# An antibody Fv on the helices of a staphylococcal SarA/Rot regulator

The surface this antibody covered was mostly helical, a patch of aromatic and aliphatic side chains bordered by glutamates and amides. It belonged to a SarA/Rot family transcriptional regulator from Staphylococcus pseudintermedius, of which the sequence here may be a single domain.

Target: MYTEIKKKYSLTYEELFILTFILEHQQETYNVKDIIRSSKFKPYYITKAMQKLKDFGFLTKKRNEQDERTVIIEVSKEQYEKIASLFNEIETLL

Starting Fv: VH: EVQLVESGGGLVQPGGSLRLSCAASGFIFSYDAMSWVRQAPGKGPEWVANINQLSSKTHYVDSVKGRFTISRDNAKNSLYLQMNSLRAEDTAVYYCARFYLFLGFFKYWGQGTLVTVSS VL: DIQMTQSPSSLSASVGDRVTVTCRASEFIGFFVNWYQQKPGKAPKVLIYATSFLMSGVPSRFSGSGSGTDFTLTISSLQPEDFATYYCQQTGRRPLTFGQGTKLEIK

Structure prediction before any mutation:
């Protein structure tokens, strides 16, 4: 299952974890610290995966206006639909 | 506060039909693949059927193919299992569950609805 | 289909004991094993995914290990709330299949 997904979509385990987390919690914004904490992965791997997902257009980084040291990601309705569509297509592969 | 609530279970004779329903709340239903998982008395769980987010792909365990149909109505936040040609071995508690495709686990389950198939 | 075989089928233990439960796949499944706990009258609850990763909120006394075909769930110091039935589940291939369970009872 995962090997086929990785080959076809070029998504790593950490990237798929983040997308699954987002689809599960369905919030407009996320504190990256909370995603790191829930993942049990080292922060570097989550941060690297987050950057790739941003570059692919699945999420947007946003600075917290009240605390610039805190990294916030934003997931629009359109980005949620993009993520859900990806998972819908992945299901057809398997 | 994710909630999944199954209904439609009951006692039915062999060869009969039942339609199970699952009402979902607390999340955007259309974002998730959904499954039915059953558990016969004293036995381990058995995955029965899965449907993807937009109903373009369904999967069934071989023992129910041709007899059971999984469907969903995203506008009503509802998942269904139409069960036809029921057999004694279909007797189980039926759970509605959110399926997490790449991790392959079922995190959120309903309370279950009992289906008993006997003469 | 991949058959998951658990051992033992039942186990009696005391609070504070170290307990291990094993699960064997009929075919190679890599690290694609999840572990569930089920208490009477309740739905199963996932504890561990991908062999060894604890779900959020699961106590650190639970651990998982293994690869390929042989997997273990370990409880390092059994607590009263841990008496339940435990299931392994493979997710390497459809249909997804569960083990028959290991019932953990108080001695």
């Amino acid at each position: 299952m995962y090997t086929e997904i990785k080959k076809k979509y070029s998504l790593t385990y950490e990237e798929l974890f983040i997308l699954t987390f987002i689809l599960e919690h369905q919030q407009e914004t996320y504190n990256v610290k909370d995603i790191i904490r829930s993942s049990k992965f080292k922060p570097y791997y989550i941060t690297k995966a987050m950057q790739k997902l941003k570059d692919f257009g699945f999420l947007t980084k946003k600075r917290n206006e009240q605390d610039e040291r805190t990294v916030i990601i934003e997931v629009s309705k359109e980005q949620y639909e993009k993520i859900a569509s990806l998972f819908n297509e992945i299901e057809t592969l398997l | 506060e994710v909630q999944l609530v199954e209904s439609g279970g009951g006692l039915v004779q062999p060869g009969g039909s039942l339609r199970l329903s699952c009402a979902a709340s607390g999340f955007i239903f259309s974002y998730d693949a959904m499954s039915w998982v059953r558990q016969a008395p004293g036995k381990g769980p058995e995955w029965v059927a899965n449907i993807n987010q937009l109903s373009s792909k369904t999967h069934y365990v071989d023992s129910v193919k041709g007899r059971f149909t999984i469907s969903r109505d995203n506008a009503k936040n509802s998942l269904y299992l139409q069960m036809n040609s029921l057999r004694a071995e279909d007797t189980a508690v039926y759970y509605c569950a959110r399926f997490y495709l790449f991790l392959g686990f079922f995190k959120y389950w309903g309370q279950g609805t009992l289906v008993t198939v006997s003469s | 289909d991949i058959q998951m075989t658990q051992s033992p089928s039942s186990l009696s233990a005391s609070v504070g004991d170290r307990v291990t439960v094993t699960c064997r796949a009929s075919e190679f499944i890599g690290f694609f094993v999840n572990w569930y706990q089920q208490k009477p009258g309740k739905a199963p609850k996932v504890l561990i995914y991908a062999t060894s990763f604890l779900m959020s909120g699961v106590p650190s006394r639970f651990s998982g290990s293994g690869s390929g075909t042989d997997f273990t769930l370990t409880i390092s110091s059994l607590q009263p709330e841990d008496f339940a039935t435990y299931y392994c589940q493979q997710t390497g291939r459809r249909p997804l299949t569960f083990g028959q369970g290991t019932k953990l009872e108080i001695k």

Nothing was measured: the structures were predictions, and each change in binding was a computer model's assessment of them. Numbering runs sequentially along each chain, without an antibody numbering scheme. Antibody residues carry VH or VL, and all others belong to the target.

At the outset, CDR-H3 lay across Tyr13, Leu16, Phe17 and Thr20, CDR-H2 met Asn88 and Glu91, and CDR-H1 reached Leu23, Gln26 and Tyr80. VL touched Tyr2, Phe41 and Glu91. Each mutant was built on and compared with the baseline, the best design up to that point.

## The light-chain rim and the polar patch at Asn88 and Glu91

The first replacement was VL F31I, in CDR-L1, where the phenylalanine had no consistent contact with the target. The modelled interface improved, and the mutant became the baseline. The isoleucine had no lasting partner either, so local contacts did not explain the gain. Farther away, VH Arg98 acquired a hydrogen bond to the Glu24 backbone, and VH His59 left Leu94.

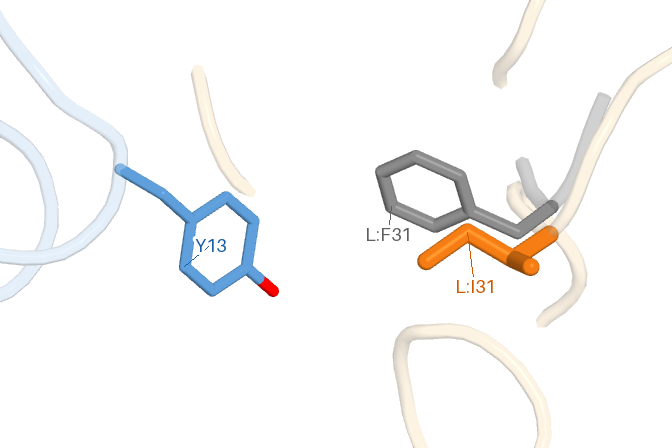
VL F31I near Tyr13, with the old side chain gray, the new one orange and target residues blue, as in all the close-ups. Dashes in these pictures mark polar contacts in a single prediction; the text counts only contacts that most of the models share.

VH A33S added a hydroxyl to a CDR-H1 alanine that only grazed Glu91. This mutant scored below the baseline. The serine did hydrogen-bond to Glu91, but the VH Arg98 bond to Glu24 disappeared. Glu91 already had polar partners in the starting design, and one more may not have repaid the cost of taking a hydroxyl out of water.

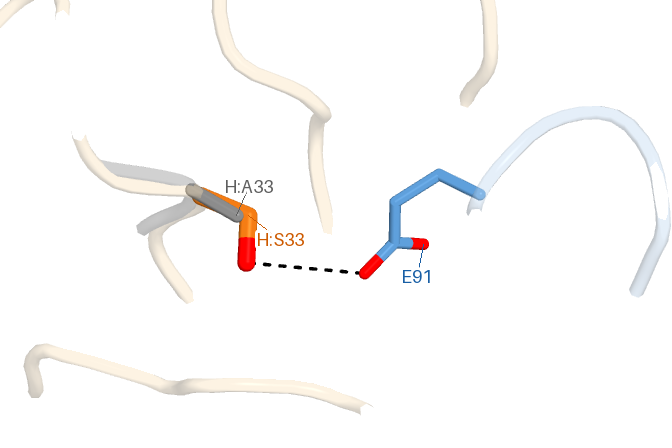
VH A33S beside Glu91.

In CDR-H2, VH Gln53 rested against Asn88 and hydrogen-bonded to it through its own backbone. With VH Q53R, the modelled interface deteriorated sharply. No reliable pose emerged, leaving no contacts to interpret, though a long, charged side chain may have been hard to fit there.

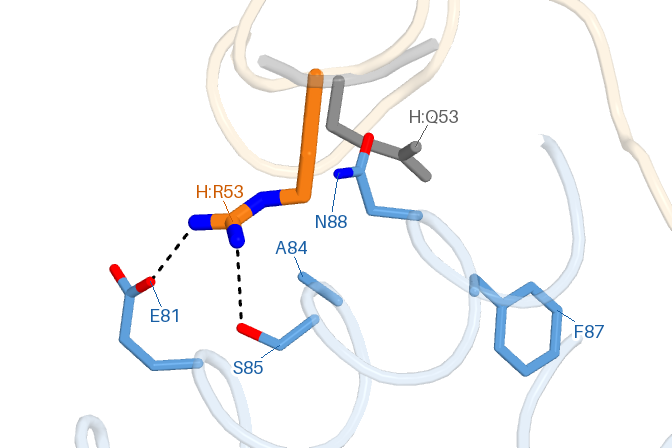
VH Q53R with Glu81, Ala84, Ser85, Phe87 and Asn88.

VL S53 would be a much smaller residue than the CDR-L2 phenylalanine that lay against Phe41, and the mutant VL F53S made that exchange. It was inferior by the score. The serine merely brushed Lys40, and the VH Arg98 bond was again lost, while VH His59 returned to Leu94. A small polar group probably covered too little of this edge.

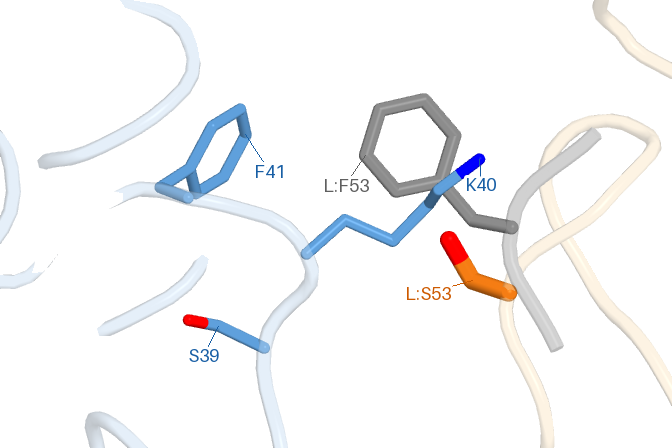
VL F53S with Ser39, Lys40 and Phe41.

## CDR-H3 and the loops around it

The next mutant combined VH Y100L with VL F53I. The CDR-H3 tyrosine had lain against Thr20 and Glu24, and the VL phenylalanine against Phe41. The pair scored above the baseline, and both replacements were carried forward.

VH Leu100 kept the Glu24 contact, while VL Ile53 settled against Ser39 and Lys40. VH Gln53 and VH Leu101 reached Phe87, the latter giving up Glu91 and Leu94, and VL Phe32 reached Tyr13. Trading rings for compact hydrophobic side chains may have let the loops seat better, although neither replacement could be credited alone.

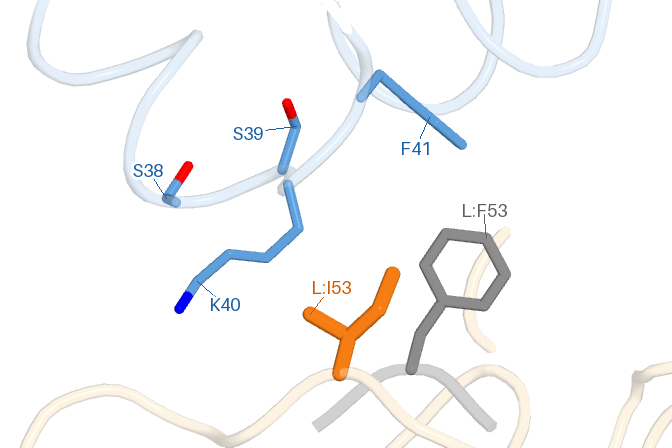
VL F53I with Ser38, Ser39, Lys40 and Phe41.

VH Y31H and VL R94N were then made together. VH Tyr31, in CDR-H1, spanned Leu23, Gln26, Tyr80 and Ala84, while VL Arg94, in CDR-L3, formed a salt bridge with Glu91 and touched Leu94. The result was far inferior by the score, and the complex could not be placed with confidence. Shrinking a well-surrounded ring and removing a charge pair were both plausible causes.

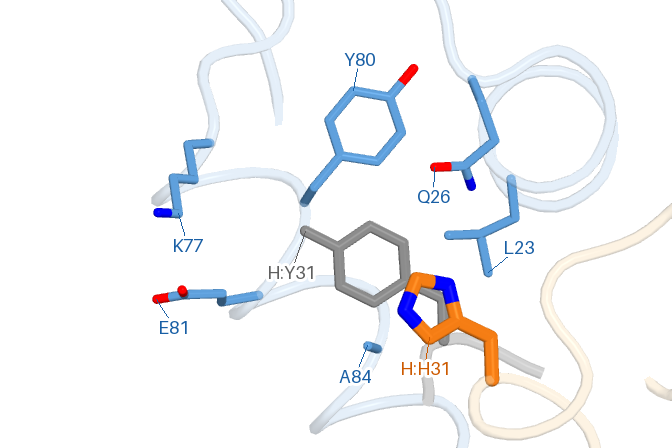
VH Y31H with Leu23, Gln26, Lys77, Tyr80, Glu81 and Ala84.

At the tip of CDR-H3, VH F102V and VH L103W made one residue smaller and its neighbour larger. VH Phe102 had contacted Tyr2, Tyr13, Leu16 and Phe17, with backbone hydrogen bonds to Tyr2 and Thr20, and VH Leu103 had leaned on Phe17. The modelled interface deteriorated greatly.

The pose shifted. The tryptophan took over Tyr13, Leu16 and Phe17 and hydrogen-bonded to Thr20, while the valine moved toward Ile5, Phe87 and Glu91. VH Tyr31 lost Leu23 and Tyr80, suggesting that the remodelled tip fitted only at the expense of CDR-H1.

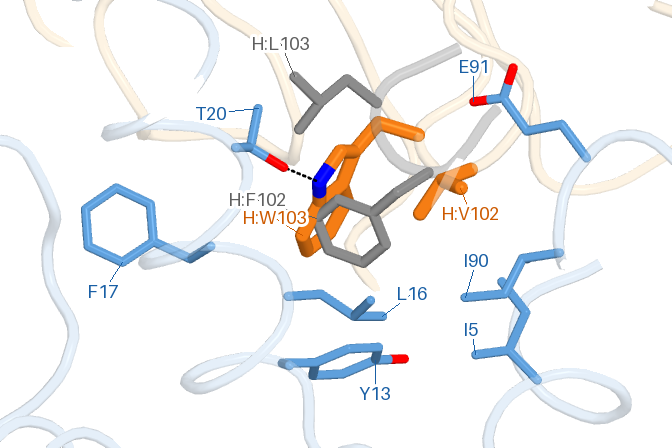
VH F102V and VH L103W with Tyr13, Leu16, Phe17, Thr20 and Glu91, the old binder laid onto the new pose.

## CDR-H2 and the central hydrophobic patch

VH Q53R was tried again on the current baseline, where the glutamine touched Phe87 and Asn88 and made two hydrogen bonds with the latter. It scored far below that baseline. This time the arginine could be placed, forming a salt bridge with Glu81 and a hydrogen bond to Ser85. However, VH Asn52 lost its bond to the Asn88 backbone, and VH Leu54 lost Asn88 altogether. An exposed salt bridge was apparently poor compensation for loosening the loop.

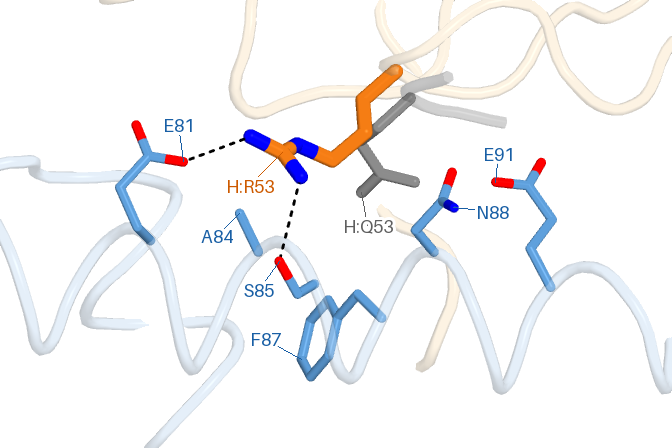
VH Q53R with Glu81, Ala84, Ser85, Asn88 and Glu91.

Another pair joined VH K57Q, at a CDR-H2 lysine lying against Glu91 and Thr92, with VL F32V, at a CDR-L1 ring touching Tyr2 and Tyr13. Here the modelled interface deteriorated. The glutamine retained only Thr92, the valine found no regular partner, and VH Phe102 lost Phe17. Less aromatic packing, less positive charge near Glu91, or both could have been responsible.

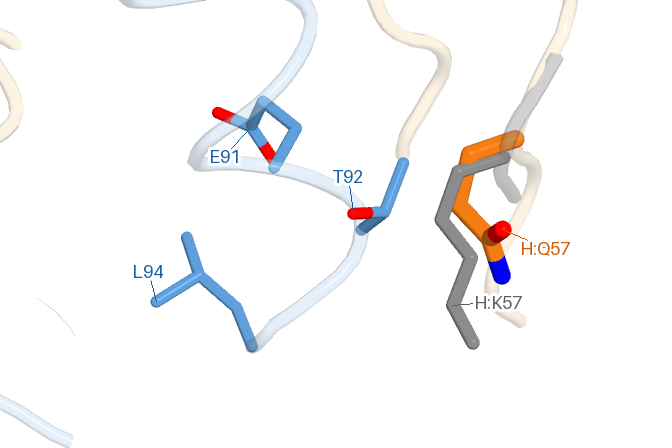
VH K57Q with Glu91, Thr92 and Leu94.

VH L103F put a ring in place of the leucine that contacted Phe17. By the score, it was much inferior. The phenylalanine kept Phe17 and added Thr20, but VH Gln53 lost its bond to the Asn88 backbone and VH Lys57 left Glu91. Together with the earlier tryptophan mutant, this hinted that extra bulk here disturbed distant loops.

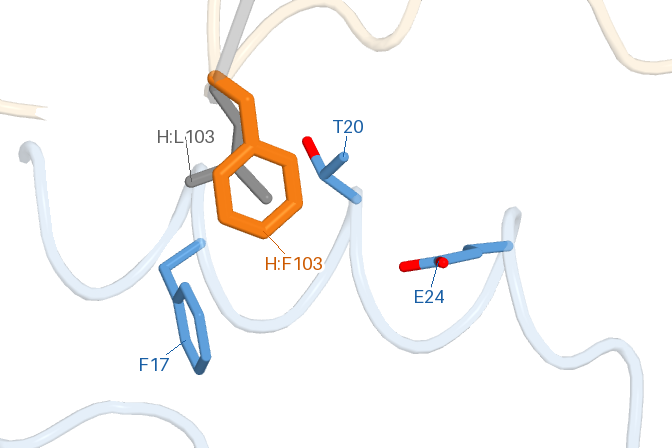
VH L103F with Phe17, Thr20 and Glu24.

VH L100G removed the side chain that rested on Glu24. The mutant fell far below the baseline in score and yielded no trustworthy pose. Both tyrosine and leucine had supported a complex, so glycine may have left a gap or made CDR-H3 too flexible.

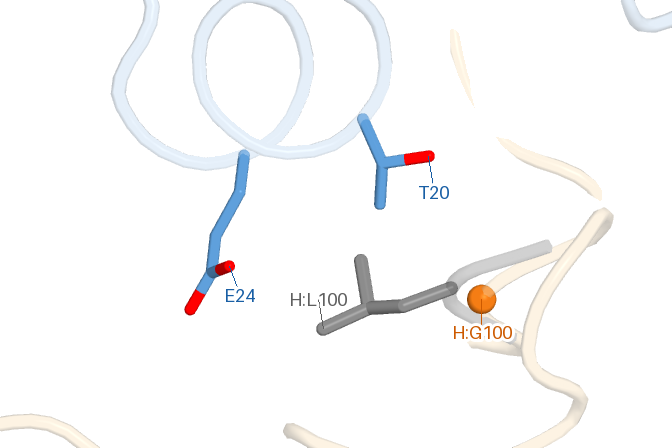
VH L100G with Thr20 and Glu24.

Back in CDR-H2, VH S56R lengthened a serine that only skimmed Asn88 and Thr92. The modelled interface deteriorated markedly. The arginine made no persistent contact, while VH Gln53 lost Phe87 and its bond to the Asn88 backbone, and VH Lys57 lost Glu91. The added bulk and charge seemed to unsettle the loop without finding a partner.

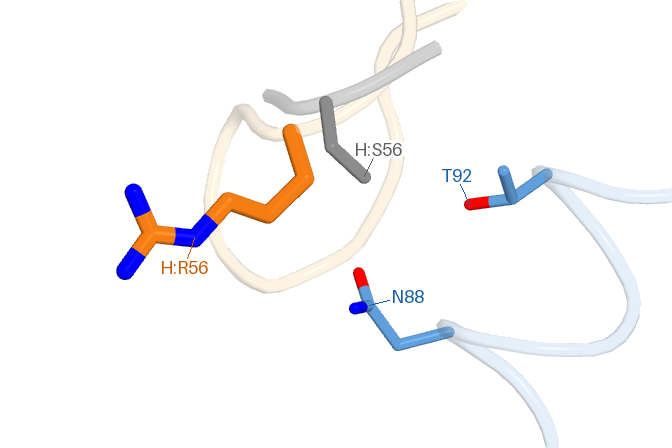
VH S56R with Asn88 and Thr92.

## The Leu23 side and the flanking contacts

In CDR-H1, VH D32F replaced an aspartate that scarcely reached Leu23 and Gln26. This mutant was superior by the score and became the baseline.

The ring packed against both residues. VH Leu100 gained Leu23 and Phe87, and VH Arg98 formed a salt bridge with Glu24, although VH Ile28 and VH Gln53 each lost a hydrogen bond. Phenylalanine likely suited the nonpolar Leu23 better than a carboxylate did, and removing negative charge may have freed the arginine to pair with the target.

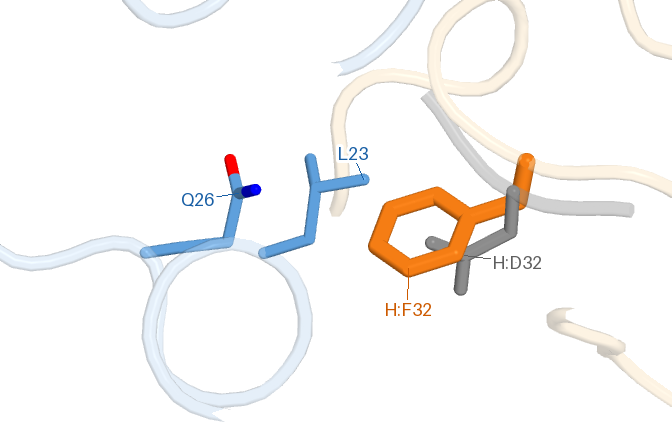
VH D32F with Leu23 and Gln26.

VH L54Y enlarged a CDR-H2 leucine that touched Asn88 and bonded to it through the backbone. The mutant scored well below the baseline, by a wide margin. Tyrosine preserved both interactions, so the immediate contacts offered no explanation. Elsewhere, VH Leu100 lost Glu24, VH Leu103 lost Phe17 and VH His59 lost Leu94, perhaps because the larger ring altered how the Fv sat.

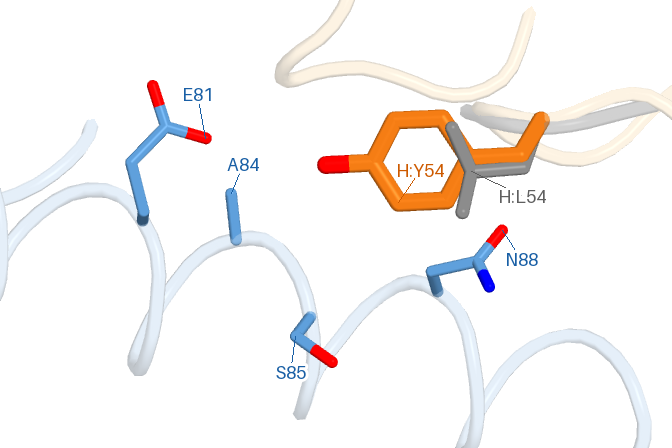
VH L54Y with Glu81, Ala84, Ser85 and Asn88.

VH L101S and VH F105G trimmed two CDR-H3 side chains. The leucine had contacted Met1, Ile90, Glu91 and Leu94, and the phenylalanine Glu24. The combination was inferior by the score. The serine hydrogen-bonded to Thr20 and touched Phe87, the glycine held no contact, and VH Phe102 slipped off Tyr13 and Phe17. The new bond probably could not make up for the hydrophobic packing the pair gave away.

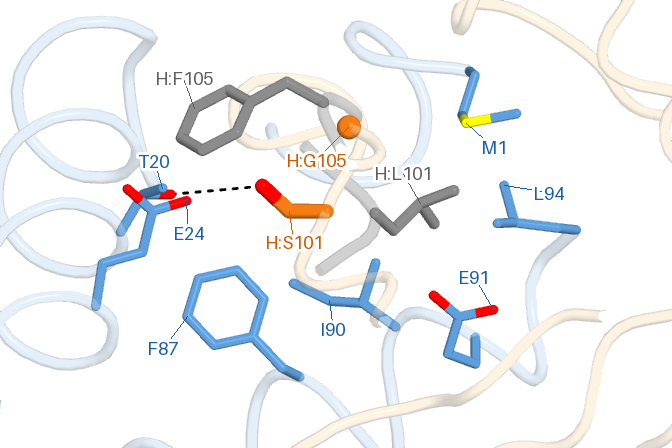
VH L101S and VH F105G with Met1, Thr20, Glu24, Phe87, Ile90, Glu91 and Leu94.

VL F32Y and VL Y49W enlarged two rings, one against Tyr2 and Tyr13 and the other, a framework residue, against Phe17. The modelled interface deteriorated severely. VL Tyr32 kept the same partners, but VL Trp49 contacted Tyr13 and Phe41 instead of Phe17. Across the site, VH Tyr31 lost Tyr80 and Glu81, and VH Phe32 lost Leu23. Crowding under VL may have tilted the Fv, though the two replacements were never separated.

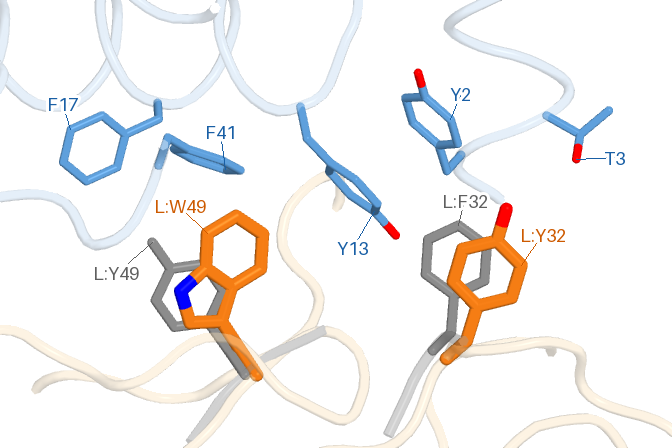
VL F32Y and VL Y49W with Tyr2, Tyr13, Phe17 and Phe41, the old binder laid onto the new pose.

## The whole interface

The best design carried VH D32F, VH Y100L, VL F31I and VL F53I. It scored far above the starting Fv, and its interface was predicted with confidence. In this model VL Ile31 did reach Tyr13, and VL Ile53 lay against Phe17 and Ser39.

Final Fv: VH: EVQLVESGGGLVQPGGSLRLSCAASGFIFSYFAMSWVRQAPGKGPEWVANINQLSSKTHYVDSVKGRFTISRDNAKNSLYLQMNSLRAEDTAVYYCARFLLFLGFFKYWGQGTLVTVSS VL: DIQMTQSPSSLSASVGDRVTVTCRASEFIGIFVNWYQQKPGKAPKVLIYATSILMSGVPSRFSGSGSGTDFTLTISSLQPEDFATYYCQQTGRRPLTFGQGTKLEIK

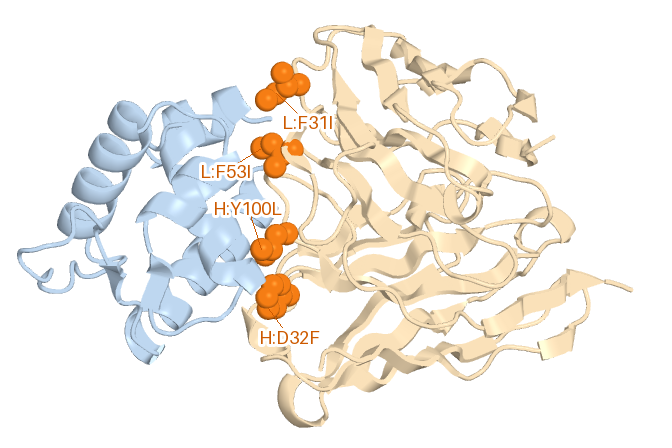
The final complex, with the target pale blue, the binder pale orange and side chains that differ from the start as orange spheres.

## What this target wanted

The predictions favored hydrophobic side chains of matched size. VH Phe102 and VH Leu103 covered the patch formed by Tyr13, Leu16, Phe17 and Thr20, flanked by VL Phe32, VL Tyr49 and VL Ile53. Rings at VH 31 and VH 32 covered Leu23 and Gln26, while leucines at VH 100 and VH 101 reached Phe87 and Ile90, respectively. Several of these positions were changed only in pairs, leaving their individual preferences less certain.

On the polar side, the models favored VH Arg98 opposite Glu24, VL Arg94 and VH Asn50 opposite Glu91, and an undisturbed VH Asn52, Gln53 and Leu54 around Asn88. They disfavored arginine at VH 53 or VH 56, larger rings at VH 54 or VH 103, glycine at VH 100 and serine at VL 53. A new hydrogen bond or salt bridge was not enough to improve predicted binding when established contacts gave way elsewhere.